# Designing a minibinder for a DUF3301 domain-containing protein

Target, a DUF3301 domain-containing protein from Betaproteobacteria: MPFFDTFSETLLLIAAVAAVWFWADSLKAREIAVRAAAGACAEEGLQFLDETAAVRSLRLARDDEGRLRLRRIYGFEFSDTGDNRRVGSLALLGQEVEWLNLRPQLYLVPKASNNHETKH

Starting binder: NHWREIMRRFLRPLLRFLERARSILDSIERILKEILRILEAMLRRNPGSREIRRAIMIVKDTIMDVEFLQRIVEDLYRYVERRLRALQ

This is the structural model for those sequences.
Amino acid sequence: MPFFDTFSETLLLIAAVAAVWFWADSLKAREIAVRAAAGACAEEGLQFLDETAAVRSLRLARDDEGRLRLRRIYGFEFSDTGDNRRVGSLALLGQEVEWLNLRPQLYLVPKASNNHETKH
Amino acid sequence: NHWREIMRRFLRPLLRFLERARSILDSIERILKEILRILEAMLRRNPGSREIRRAIMIVKDTIMDVEFLQRIVEDLYRYVERRLRALQ
């Protein structure tokens, strides 16, 4: 009887510690993401809108050494004129910035080879 | 048979633990979504508030964390349930 009670309570304690660590890691990751986005925006002379940063995707991934890490993809908004809103994104692998993009674009692939140029 | 009895004695409490974890996570998610609903209503009354908008983003991030944990618990529950069923 006591073995099963101790087992369940030990699992609950371990799960609670892991959940708190995970949530704390998420808060730290958000701070890193905000600083990275702000820094990149400052380098380009753009206005970062820090109240807009939010995680869009959370997945497990492996780093170059094969270790399991959390990949978080953040979306955020910035302004290049002071009165518009543009969307940027970045990815953290663990606590390191994997990539950052201030100019996400939908590719419009031109139809095959119809280039018409008008010169003046 | 002895092996089957031992495994059932471990797997059933583990399954019950996973059921409890699921219930707790579901309750936390319901509370977070209610908080989000309240924050979104507050933002409509004060649309320029950067603090309310930031709080909304933090709550949305936390809901994503909870949904990630829910997926892990469901995967483990399904695994343990299959193992327990195989011992029948």

All structures and binding outcomes here are computed predictions, not experimental measurements.

## The face of binder helix 2

Problem: What does Met57→Gly do to the starting binder?

Solution: It ranks higher and becomes the parent, the design that further mutations build on. Met57 rests against target Thr52, whereas Gly57 only grazes target Arg30. Binder Arg54 gains a salt bridge to target Glu31, perhaps because removing bulk lets the helix settle closer.

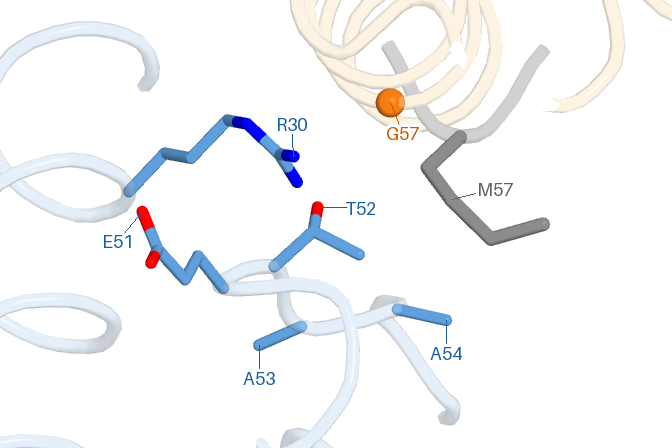
Met57→Gly near target Arg30, Glu51 and Thr52, with the old side chain gray, the new orange and target residues blue. In every panel, a dashed line is a polar contact in that particular model; some don't hold up in repeat predictions, and the text doesn't count them.

Problem: How does Arg53→Leu + Met64→Leu fare?

Solution: It ranks lower. Position 53 stays peripheral and Leu64 keeps methionine's contact with target Val55, so the contacts offer little explanation.

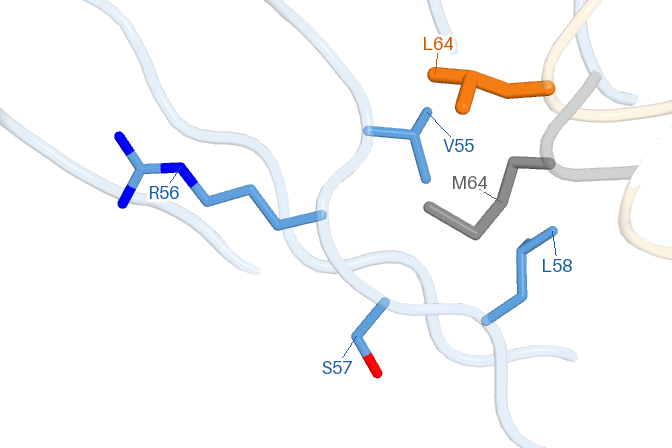
Met64→Leu beside target Val55 through Leu58.

Problem: What follows from Asp65→Tyr?

Solution: A large predicted loss. Tyrosine trades a hydrogen bond to target Ser26 for one to Arg72 and lies against Phe22, Ser26, Val55 and Leu58. Binder Leu69 loses target Phe22, but that hardly explains so steep a drop.

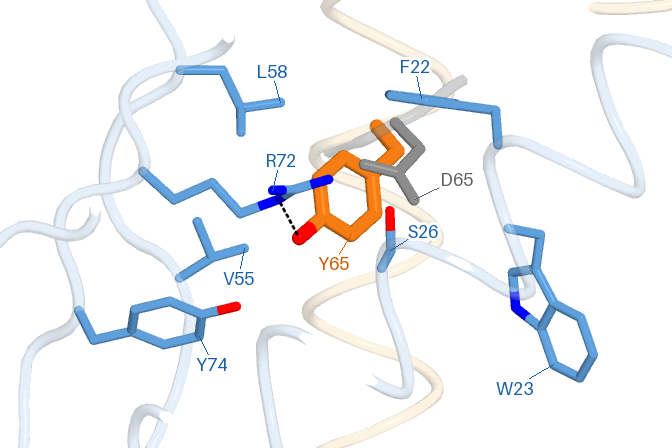
Asp65→Tyr among target Phe22, Ser26, Leu58 and Arg72.

Problem: And Leu69→Phe?

Solution: It underperforms in silico. The ring keeps target Phe22 and adds Ala19, so the contacts leave the loss unexplained.

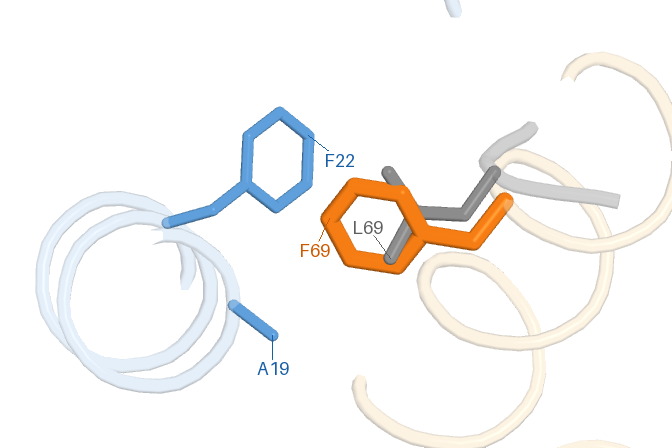
Leu69→Phe with target Ala19 and Phe22.

## Across binder helices 1 and 2

Problem: How does Phe10→Leu + Phe68→Tyr, one mutation in each helix, compare?

Solution: This candidate ranks lower. Leu10 gives up a faint contact with target Phe7, while Tyr68 retains target Phe22 and Leu58. A hydroxyl may suit those nonpolar neighbours poorly, though either mutation could be responsible.

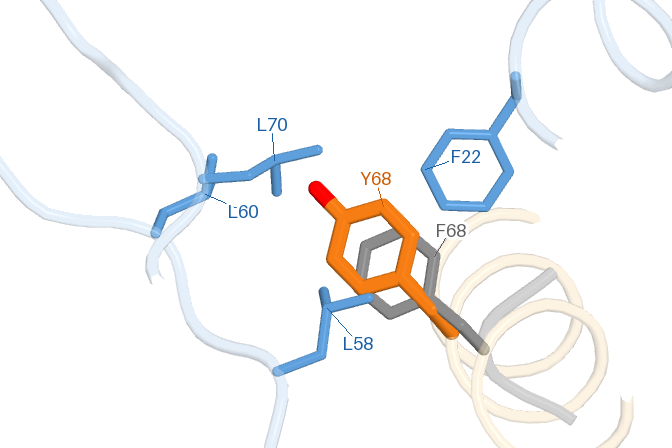
Phe68→Tyr near target Phe22, Leu58, Leu60 and Leu70.

Problem: What about Pro13→Ala + Phe17→His in helix 1?

Solution: A predicted loss. Ala13 lacks proline's contacts with target Phe4 and Phe7. His17 hydrogen-bonds to target Ser8 but leaves Leu11 and Ala15, suggesting that the polar bond cannot replace the lost hydrophobic packing.

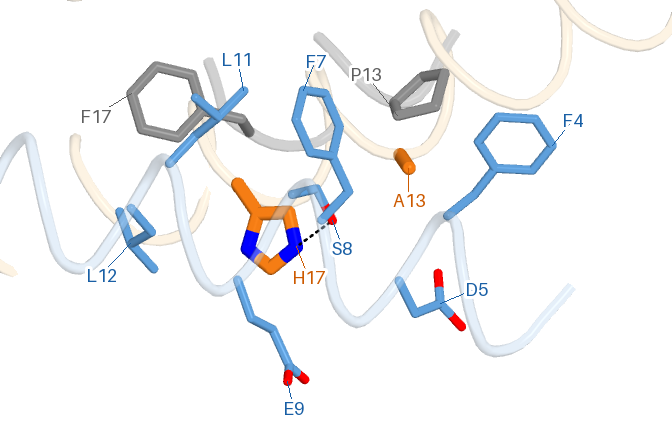
Pro13→Ala + Phe17→His with target Phe4, Phe7, Ser8 and Leu12.

Problem: Where does Ala21→Asp + Ile58→Trp rank?

Solution: Far lower, with no reliably modelled complex. In the parent, Ala21 skims target Leu12 and Ile58 meets target Leu27. Charge beside a leucine or an oversized ring could be the cause.

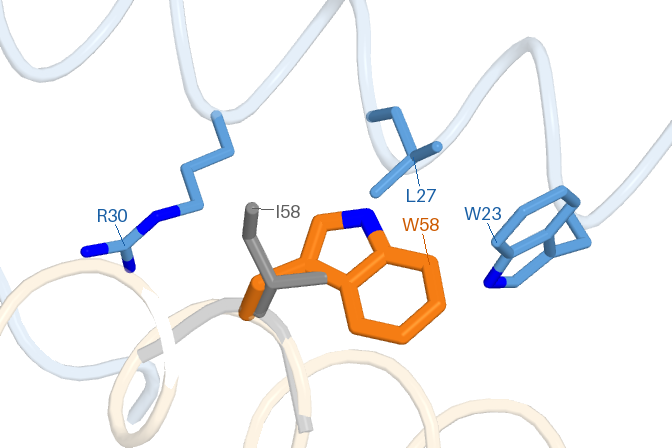
Ile58→Trp laid onto the parent's pose, near target Trp23, Leu27 and Arg30.

## The target's strand and nearby acidic residues

Problem: What happens with Met64→Tyr + Asp65→Tyr?

Solution: The pair outperforms the parent in silico and is carried forward. Tyr64 extends from target Val55 along Arg56 and Ser57, hydrogen-bonding to the backbone of Arg56 and Leu58. Tyr65 makes the same contacts as when introduced alone, so Tyr64 appears to make the difference, perhaps by fastening the helix to the strand.

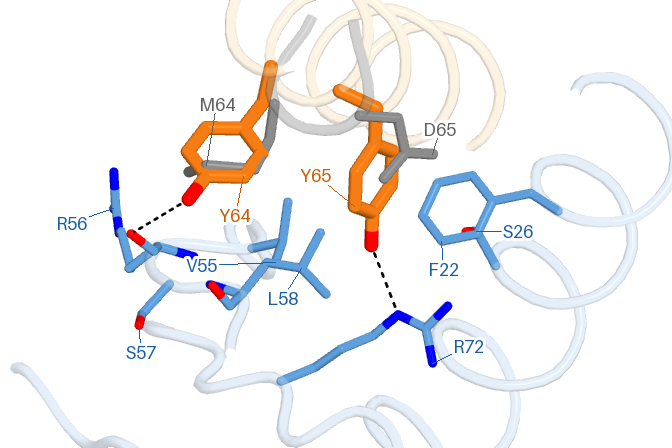
Met64→Tyr + Asp65→Tyr with target Phe22, Val55 through Leu58, and Arg72.

Problem: How does helix 2 respond to Arg50→Leu + Asp61→Ala?

Solution: With a large predicted loss and no dependable placement on the target. The parent's Arg50 forms a salt bridge with target Asp50, and its Asp61 engages both target Arg30 and the Val55 backbone. Neither nonpolar replacement can supply those bonds.

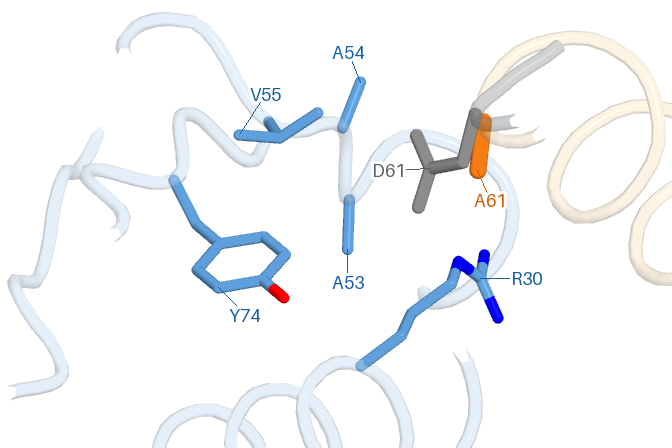
Asp61→Ala near target Arg30 and Val55.

Problem: Does Arg50→His + Arg53→His change the ranking?

Solution: Hardly, and the parent stays. His53 still meets target Glu51, while His50 loses the salt bridge to target Asp50. That bridge seems dispensable, which points toward binder Asp61 in the previous loss without proving it.

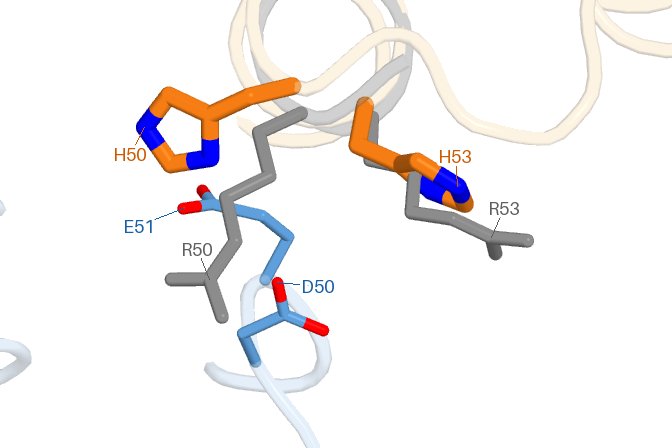
Arg50→His + Arg53→His beside target Asp50 and Glu51.

## The target's N-terminal region

Problem: What does Arg9→Ala + Ile24→Tyr do in helix 1?

Solution: It ranks about level and is not kept. Ala9 nearly loses target Phe4, while Tyr24 sits more fully against target Leu12. The effects may be small or may cancel.

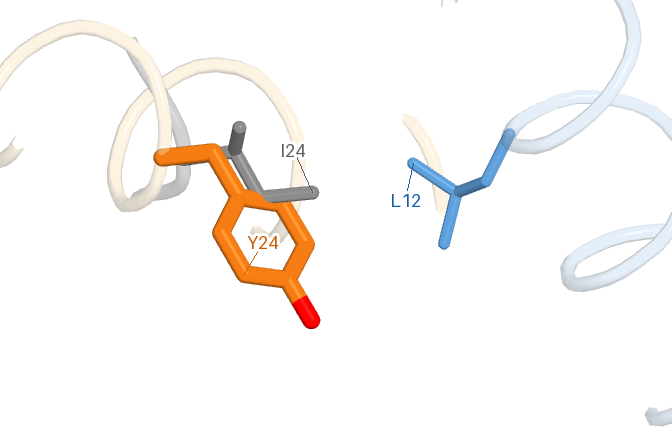
Ile24→Tyr next to target Leu12.

Problem: And Arg16→Leu, in the same helix?

Solution: Essentially a tie, so the parent remains. Leucine rests on target Ser8, which arginine only brushes, but a small polar residue probably offers little hydrophobic reward.

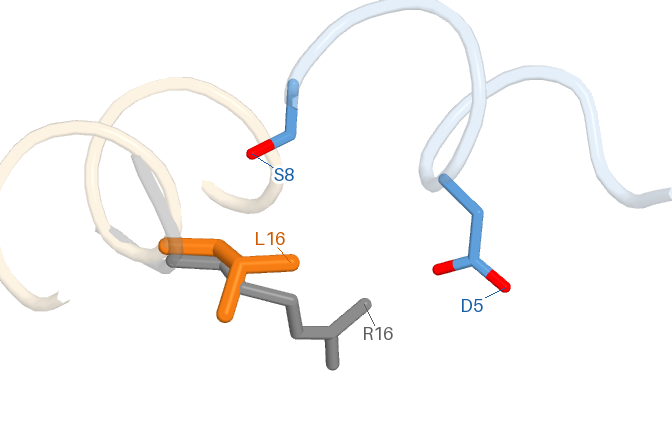
Arg16→Leu with target Asp5 and Ser8.

Problem: How does Pro13→Glu + Leu69→Phe fare?

Solution: It brings a predicted gain and becomes the parent. Glu13 reaches target Phe7, whereas Pro13 by now only grazes Ser8. Phe69 restores a contact with target Phe22 that Leu69 lost when the tyrosines arrived. That might explain why a previously unfavorable mutation now fits, but neither change is isolated here.

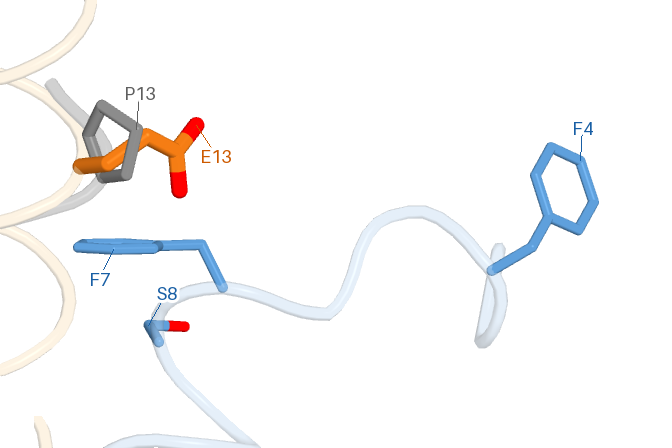
Pro13→Glu near target Phe4, Phe7 and Ser8.

## The central pocket and its flanks

Problem: What comes of Ile58→Gln + Tyr65→Leu?

Solution: The candidate ranks far lower. Gln58 keeps target Leu27, but Leu65 touches only target Phe22 and Trp23, giving up the strand contacts and the Arg72 hydrogen bond. Binder Tyr64 also loses its bond to target Leu58, suggesting a disturbed fit along the strand.

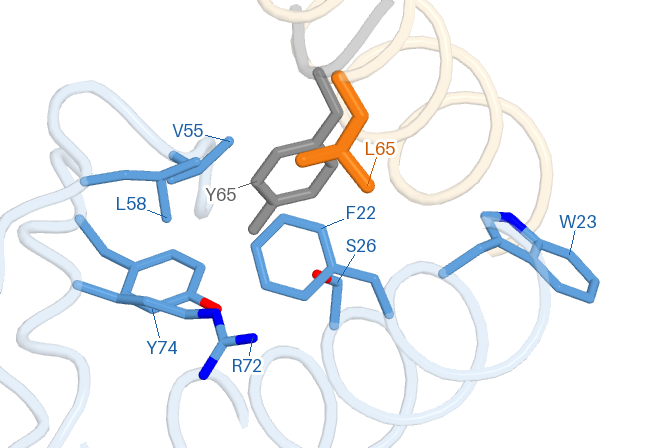
Tyr65→Leu among target Phe22, Trp23, Leu58 and Arg72.

Problem: What is the effect of Phe17→Trp + Gly57→Phe?

Solution: It underperforms heavily in silico. Trp17 exchanges target Ala15 for Ser8, Phe57 presses on target Glu51 and Thr52, and binder Asp61 loses its packing against target Arg30. Crowding at 57 would fit glycine's earlier advantage, though tryptophan may contribute.

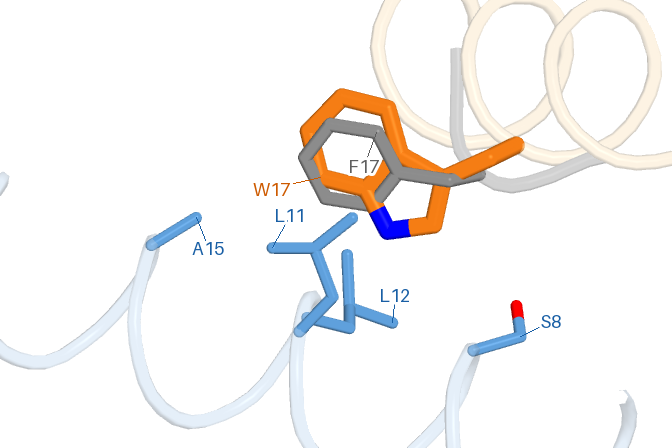
Phe17→Trp beside target Ser8, Leu11, Leu12 and Ala15.

Problem: What if Tyr65→Asp restores the original residue?

Solution: The predicted loss is large. Aspartate regains the hydrogen bond to target Ser26 but drops Val55, Leu58 and Arg72, and binder Tyr64 loses its bond to target Arg56. Since Tyr65 also fares poorly beside Met64, the two tyrosines appear to depend on each other.

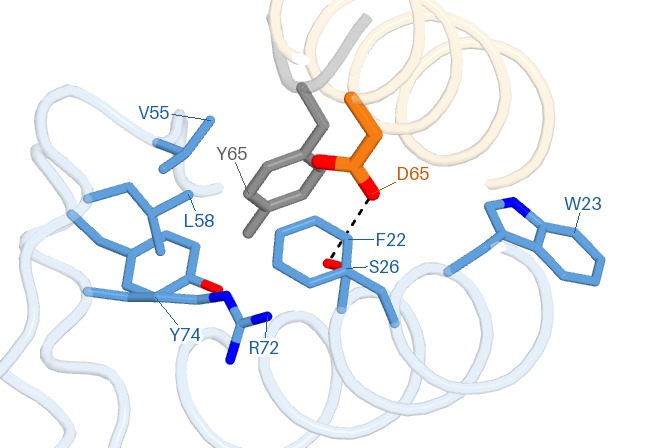
Tyr65→Asp with target Phe22, Ser26, Val55 and Arg72.

Problem: Where does Phe17→His + Gly57→Leu land?

Solution: It ranks below the parent. His17 abandons target Leu11, Leu12 and Ala15. Leu57 meets target Arg30 and Glu51, while binder Asp61 again loses packing against that arginine. Both lost hydrophobic contact and crowding are plausible causes.

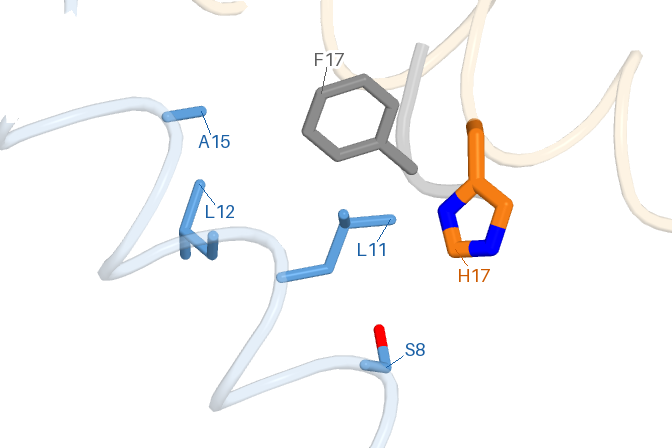
Phe17→His near target Ser8, Leu11, Leu12 and Ala15.

Problem: What does Arg53→Phe do?

Solution: The ranking holds steady and the parent is retained. Either side chain lies against target Glu51, so positive charge seems unnecessary here.

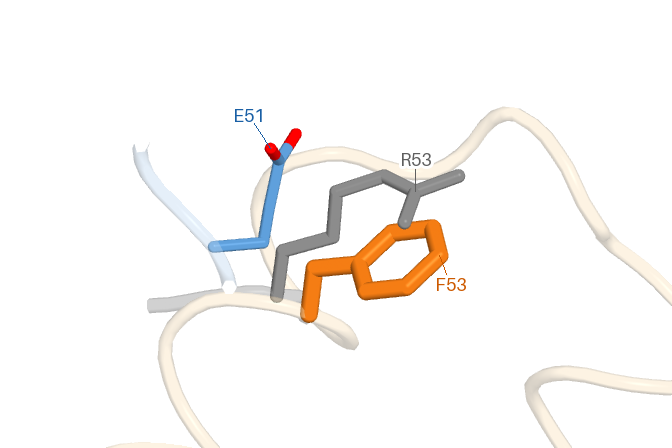
Arg53→Phe beside target Glu51.

Problem: How does Phe17→Glu + Tyr65→Leu compare?

Solution: It ranks far lower, and its position on the target is uncertain. Glutamate puts charge where Phe17 meets the target's leucines, and leucine cannot hydrogen-bond to target Arg72. Either could account for the result.

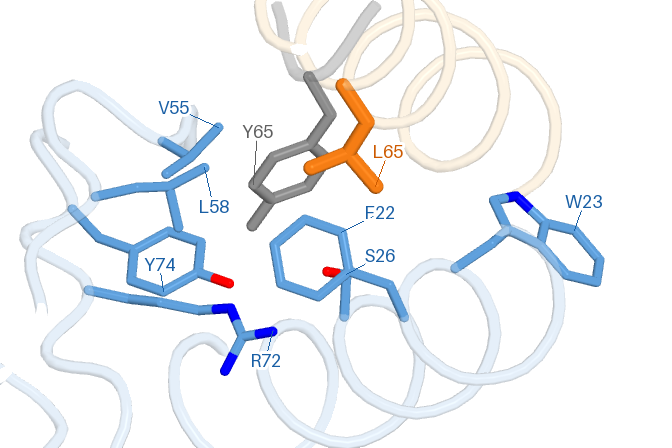
Tyr65→Leu near target Phe22, Ser26, Leu58 and Arg72.

## The whole interface

The best design carries Pro13→Glu + Met57→Gly + Met64→Tyr + Asp65→Tyr + Leu69→Phe. It ranks far higher than the start, with a confidently predicted interface.

Final binder: NHWREIMRRFLRELLRFLERARSILDSIERILKEILRILEAMLRRNPGSREIRRAIGIVKDTIYYVEFFQRIVEDLYRYVERRLRALQ

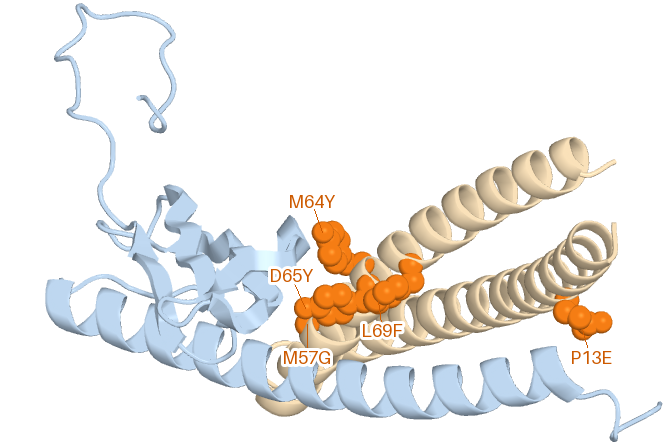
The final complex, with the target pale blue, the binder pale orange and side chains that differ from the start as orange spheres.

The predictions favor paired tyrosines at binder positions 64 and 65, one bonding to the target's strand backbone and the other reaching past Phe22 and Leu58 to Arg72. They also favor glycine at 57 and, on evidence from paired mutations only, Asp61 against target Arg30 and Phe17 against target Leu11, Leu12 and Ala15. Binder Glu13 and Phe69 help together once the tyrosines are present, while positions 16, 50 and 53 tolerate some variation.

The changes to avoid, by these predictions, are either tyrosine without its partner and probably bulk at 57, polar residues at 17, or removal of the carboxylate at 61.